Biochemist: The target is an ImmA/IrrE family metallo-endopeptidase from Bacillaceae.

Target sequence: MIDGKVFRVGGVDYSVELVPDLNRLHQLWGQVTYQDTNIQIEKGLSPSRINNVLIHELTHAIFNEAGFMEQDEDVINRVAAVLHSVLRDNDFGFVRDKEDE

Starting binder: MTLDTSALPPRYRPLARQALAAVRRNMAEVRRLVARASEDGISVRPYREGDRVVADAAVDHNVARLTFEIVDAGARRLRPVGPVKNVHQSRA

Structure prediction before any mutation:
């Protein structure tokens, strides 16, 4: 579902790909590469875990596009957890340009 | 030549740039720089990805990554492909 999706962060389009063996080869669940505007997530995770990792990596992208050259992973973890709930529990349609019905 | 290692904490950036630049020069120098970087808390990990060699200079989850193409497999010469890429990793 999220494989191949694009998320625009501060005017920059980040592509998401689900990749096999990210965990097996590198002991990672995800990573963001800023020069490639790319987010990779371990394909073998449950859908719920993949969504959680996605929000975590997008939080990194948000901080990067906001100009934070160095990021503290504990801060990212804390912000991402709360951001995830904000995104799940609210409807932000009112901030977007009108579109389909 | 500017190697952008801004994903790393500032105090590690100079040595990480040196280590990444050394991969281009020769493998014996690379081995010496990797050992010195490790003493200073920087993990430098070369690995293969397809037909290319990748080197990650990492401090915790902050990574500066440089990719190389193999110019001469017999002579084991490497040439950088593109700029240093800044990466933040999420460990399992």
């Amino acid at each position: 579902m999220i494989d191949g999706k694009v998320f625009r962060v501060g005017g920059v389009d980040y592509s998401v790909e689900l990749v096999p063996d990210l965990n097996r080869l590198h002991q990672l669940w995800g990573q963001v590469t800023y020069q490639d505007t790319n987010i990779q997530i371990e394909k073998g995770l449950s859908p719920s875990r993949i969504n959680n990792v996605l929000i975590h990596e997008l939080t990194h992208a948000i901080f990067n596009e906001a100009g934070f050259m160095e990021q503290d992973e504990d801060v990212i973890n804390r912000v991402a957890a709360v951001l995830h709930s904000v995104l799940r529990d609210n409807d932000f349609g009112f901030v977007r340009d009108k579109e389909d019905e | 030549m500017t190697l952008d290692t801004s994903a790393l904490p500032p105090r590690y950036r100079p040595l990480a740039r040196q280590a990444l630049a050394a991969v281009r020069r020769n493998m014996a120098e690379v081995r010496r720089l990797v050992a010195r970087a490790s003493e200073d808390g920087i993990s430098v990990r070369p690995y293969r990805e397809g037909d290319r060699v990748v080197a990650d200079a990492a401090v915790d989850h902050n990574v500066a990554r440089l990719t190389f193409e193999i110019v001469d497999a017999g002579a084991r010469r490497l040439r950088p492909v593109g700029p240093v890429k800044n990466v933040h990793q999420s460990r399992a």

All structures and outcomes discussed here come from computation rather than measurement.

What does Pro10Lys do in the first trial?

Structural biologist: Pro10, in the binder's first helix, only grazes target Glu70. Predicted binding is about the same. Lysine finds no lasting partner, and the starting design remains our point of comparison, the reference.

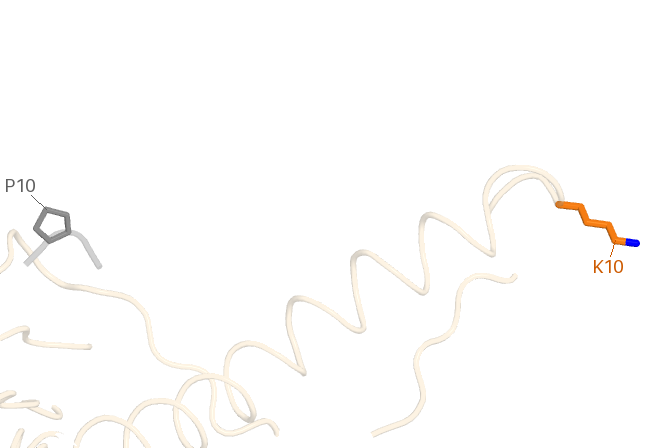
Pro10Lys is shown with the old side chain gray and the new one orange; target residues, blue elsewhere, are too distant to appear. Dashes in these pictures mark polar contacts in a single prediction; the description keeps to bonds found in a majority of the models.

Biochemist: What about Leu66Ala, Lys85Glu and His88Ser together?

Structural biologist: Leu66 has no stable target contact. In the binder's sixth strand, Lys85 forms a salt bridge with target Asp36, and His88 lies against target Tyr34, His60 and Gln71. The variant is a far poorer predicted binder. It cannot be placed reliably; charge repulsion and lost ring packing may both contribute.

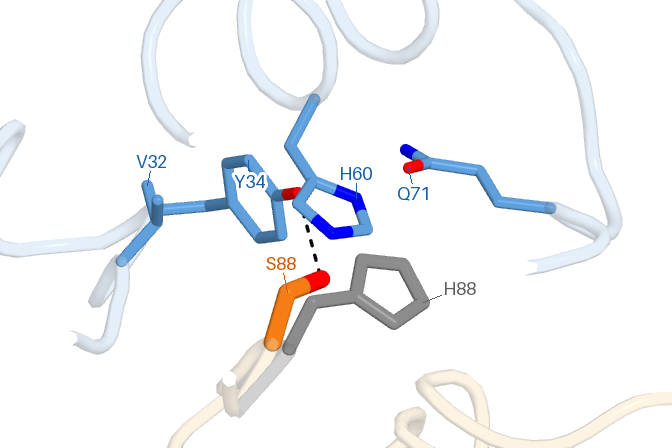
His88Ser is shown with target Val32, Tyr34, His60 and Gln71.

Biochemist: And Arg65Gln alone?

Structural biologist: Arg65, in the fourth strand, hydrogen-bonds to target Gln31. This design is expected to be a much weaker binder. Its pose is uncertain, but glutamine may be too short to keep that bond.

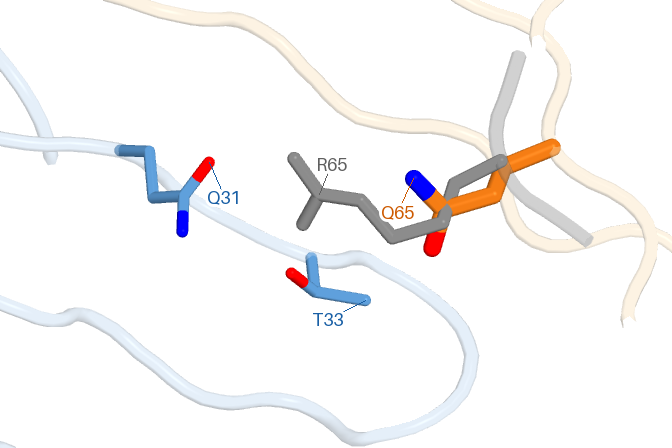
Arg65Gln is shown with target Gln31 and Thr33.

Biochemist: How do Lys85Gln and Asn86Leu fare?

Structural biologist: Besides its salt bridge, Lys85 touches target Thr33 and Gln35, while Asn86's backbone bonds to target Tyr34 and Gln35. The pair gives a poorer predicted binder. No dependable pose emerges; losing the positive charge is one possible cause.

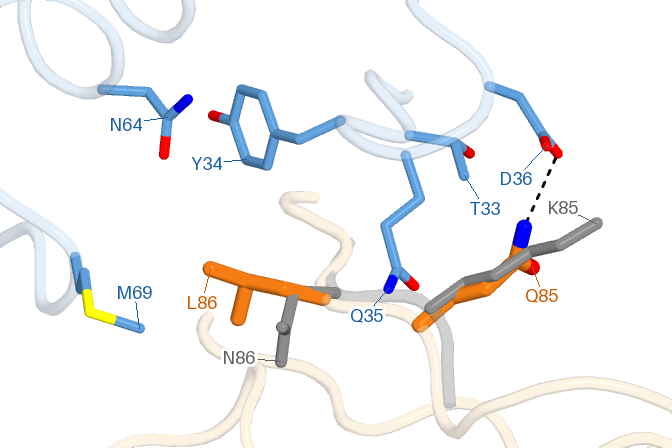
Lys85Gln and Asn86Leu are shown with target Thr33, Tyr34, Gln35 and Asp36.

Biochemist: What happens with Asp4Gln, Ser90Lys and Arg91Gly?

Structural biologist: Asp4, in the first strand, brushes target Gln35. In the sixth, Ser90 hydrogen-bonds to target His56 and Glu57, and Arg91 rests on target Leu28. A much weaker binder is expected. Without a trustworthy pose, I can only suggest that lysine fits badly or glycine loosens the strand.

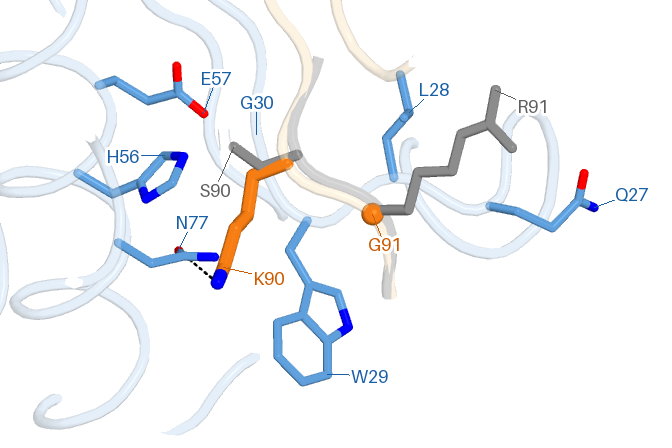
Ser90Lys and Arg91Gly are shown with target Leu28, Trp29, His56 and Glu57.

Biochemist: And Ala7Ser?

Structural biologist: This loop alanine just reaches target Met69. Predicted binding is essentially unchanged. Serine only skims target Met69 and Glu70, and the starting design is still the reference.

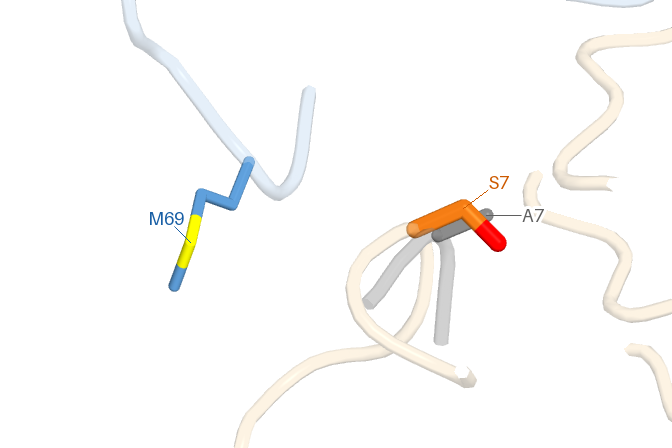
Ala7Ser is shown with target Met69.

Biochemist: What about Ala58Ser, Asn86Lys and Ser90Tyr?

Structural biologist: Ala58, in the third strand, has no regular target partner; Asn86 bonds through its backbone, and Ser90 reaches target His56 and Glu57. This is a better predicted binder and becomes the reference. Tyr90 keeps the backbone bonds and trades serine's side-chain bonds for packing against target Trp29, Val53 and His56. Lys86 adds contacts with target Tyr34 and Asn64, while Ser58 adds none. Burying the aromatic ring plausibly helps, though this trial cannot separate the replacements.

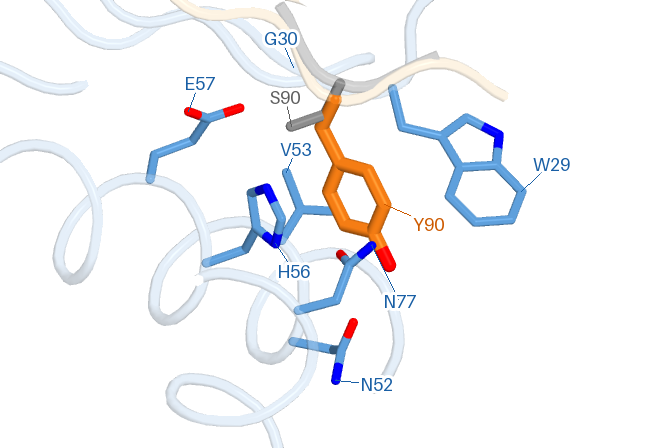
Ser90Tyr is shown with target Trp29, Gly30, Val53, His56 and Glu57.

Biochemist: What does His88Asn do?

Structural biologist: His88 pairs backbones with target Val32, hydrogen-bonds to target Tyr34 and touches target His60 and Gln71. The variant is expected to be a stronger binder and is carried forward. Asparagine keeps these contacts except the one with Gln71. Elsewhere, binder Pro9 meets target Met69, and binder Arg11 forms a salt bridge with target Glu70. Those may help, since the local contacts don't explain the gain.

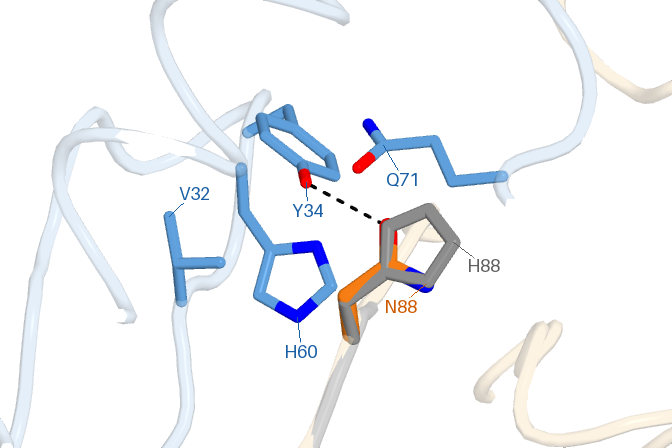
His88Asn is shown with target Val32, Tyr34, His60 and Gln71.

Biochemist: And Lys86Glu with Asn88Gln?

Structural biologist: Lys86 hydrogen-bonds to target Asn64 and the backbone of target Phe68 and Met69; Asn88 sits against target Tyr34 and His60. The result is a better predicted binder, and the new reference. Glu86 gives up those lysine bonds, and the contacts of binder Pro9 and Arg11 disappear. However, the longer Gln88 adds hydrogen bonds to target His60 and Gln71, which may outweigh the losses.

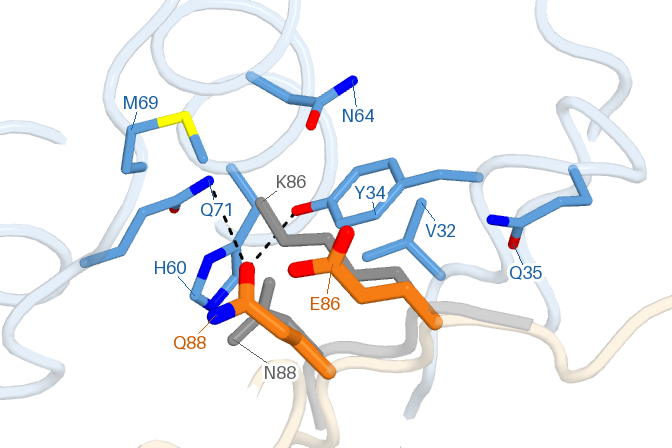
Lys86Glu and Asn88Gln are shown with target Tyr34, His60, Asn64 and Gln71.

Biochemist: How about Val84His, Glu86Trp and Ala92Tyr?

Structural biologist: Loop residue Val84 grazes target Gln35, and Glu86 lies on target Tyr34. The terminal Ala92 pairs backbones with target Gln27 and nestles against target Leu28 and Trp29. This combination is expected to be a far weaker binder. His84 stays peripheral, and Trp86 gains packing with target Met69 and Glu70. But Tyr92 loses the backbone bond while reaching target Asn23, and binder Asp60 approaches the like-charged target Asp72. Either could be costly.

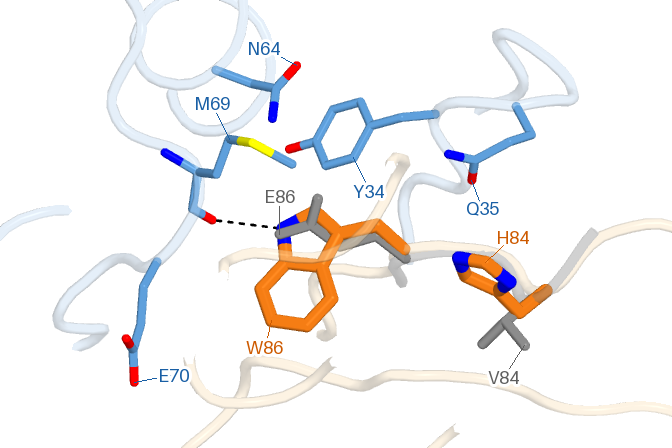
Val84His and Glu86Trp are shown with target Tyr34, Gln35, Met69 and Glu70.

Biochemist: What comes of Gln88His with Tyr90Ser?

Structural biologist: Gln88 hydrogen-bonds to target Tyr34, His60 and Gln71, and Tyr90 packs among target Trp29, Val53 and His56. Restoring both starting residues gives a much poorer predicted binder. His88 lacks the bonds to His60 and Gln71, and Ser90 regains its polar bonds without the ring's packing. Both losses could matter.

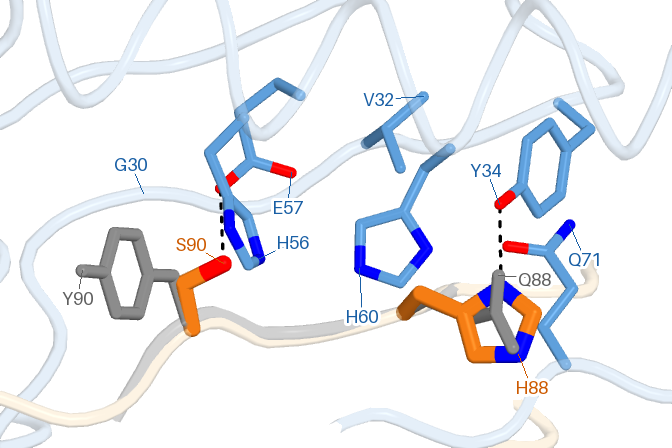
Gln88His and Tyr90Ser are shown with target Tyr34, His56, Glu57, His60 and Gln71.

Biochemist: And Tyr90Ser by itself?

Structural biologist: It removes the same ring from target Trp29, Val53 and His56, and a far weaker binder is again expected. No reliable pose results, but this isolates the tyrosine as important, probably for its packing.

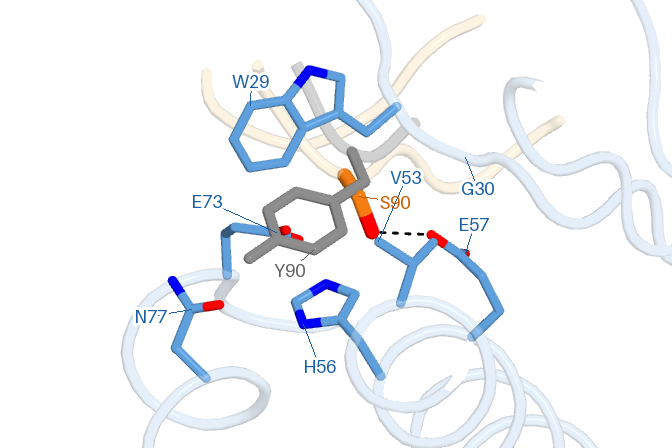
Tyr90Ser is shown with target Trp29, Gly30, Val53 and His56.

Biochemist: What about Ala35Leu with Gln88His?

Structural biologist: Loop residue Ala35 scarcely reaches target Glu70, while Gln88 bonds to target Tyr34, His60 and Gln71. This is a better predicted binder, so both replacements enter the reference. Leu35 leans against Glu70, and His88 here bonds to both Tyr34 and His60. Leucine's extra surface may help, but neither replacement can take sole credit.

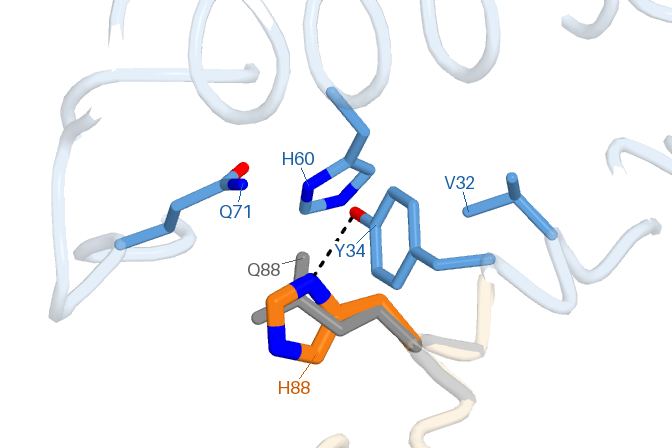
Gln88His is shown with target Val32, Tyr34, His60 and Gln71.

Biochemist: How do Lys85Tyr and Gln89Trp fare?

Structural biologist: Lys85 holds the salt bridge to target Asp36; Gln89, on the same strand, touches target Leu28 and hydrogen-bonds to target Gln31. They yield a far poorer predicted binder. Its placement is unresolved, but bulky rings may disrupt both polar pairings.

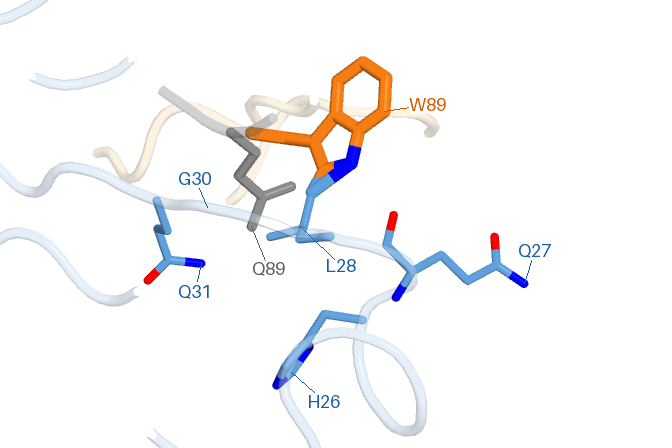
Gln89Trp is shown with target His26, Leu28 and Gln31.

Biochemist: And Pro83Leu with Ala92Val?

Structural biologist: Loop residue Pro83 has no persistent target contact, while Ala92 fits against target Gln27, Leu28 and Trp29. The design is expected to be a much weaker binder. There is no credible pose to inspect; valine may crowd the site, or losing proline may relax the loop.

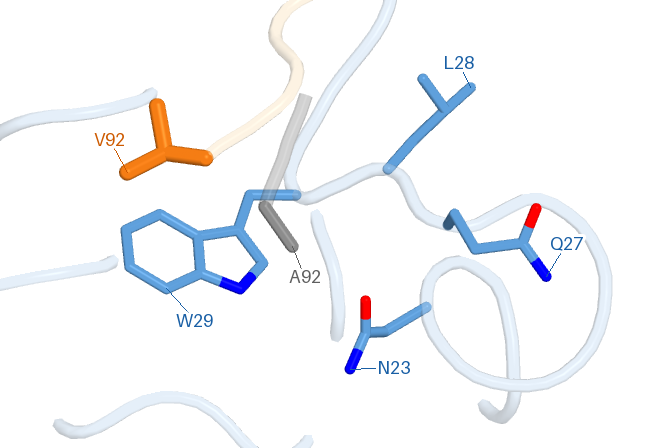
Ala92Val is shown with target Asn23, Gln27, Leu28 and Trp29.

Biochemist: What do Arg32Ala and Glu86Asp do?

Structural biologist: Arg32, in the first helix, brushes target Met69, and Glu86 contacts target Tyr34 and Gln35. The outcome is a far poorer predicted binder. Asp86 keeps those contacts, and Ala32 has no stable partner. Binder His61 loses its bond to the backbone of target Gln71, and binder His88 its bond to target His60. That suggests a subtle shift, but hardly explains so large a drop.

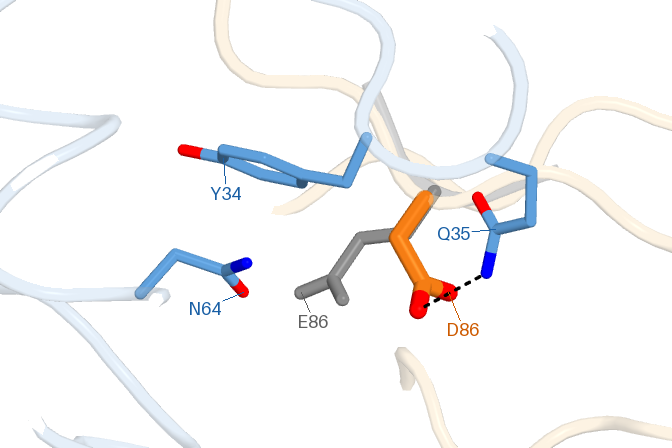
Glu86Asp is shown with target Tyr34, Gln35 and Asn64.

Biochemist: Which design is best overall?

Structural biologist: The reference carrying Ala35Leu, Ala58Ser, Asn86Glu and Ser90Tyr, with His88 restored. It is expected to be a far stronger binder than the start, and its interface is modelled with confidence.

Final binder: MTLDTSALPPRYRPLARQALAAVRRNMAEVRRLVLRASEDGISVRPYREGDRVVADASVDHNVARLTFEIVDAGARRLRPVGPVKEVHQYRA

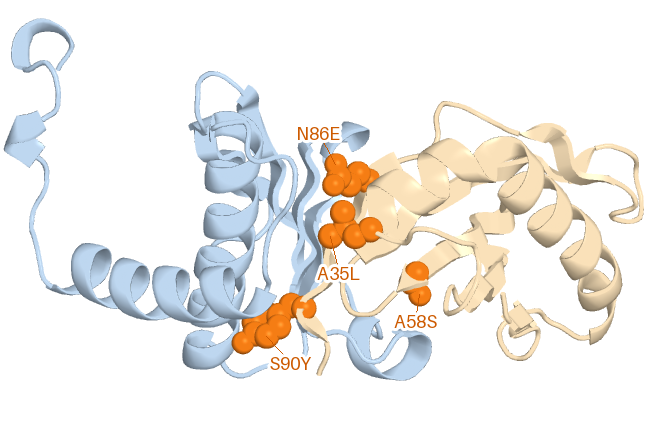
The final complex shows the target in pale blue, the binder in pale orange and side chains that differ from the start as orange spheres.

Biochemist: So what does this target want from a binder?

Structural biologist: The predictions favor an extended segment, binder residues 85 to 92, whose backbone pairs with the target between Gln27 and Tyr34. The clearest side-chain preferences are tyrosine at 90, against target Trp29, Val53 and His56, and, on another strand, arginine at 65, reaching target Gln31. Position 88 suits a hydrogen-bonding histidine, asparagine or glutamine near target Tyr34 and His60, and 86 accepts lysine or glutamate.

Combined replacements point less firmly to a positive charge at 85 for target Asp36, glutamine at 89 and a small residue at 92. The predictions favor avoiding serine at 90, glutamine at 65 and, more tentatively, aspartate at 86 or added bulk at 85, 89 and 92.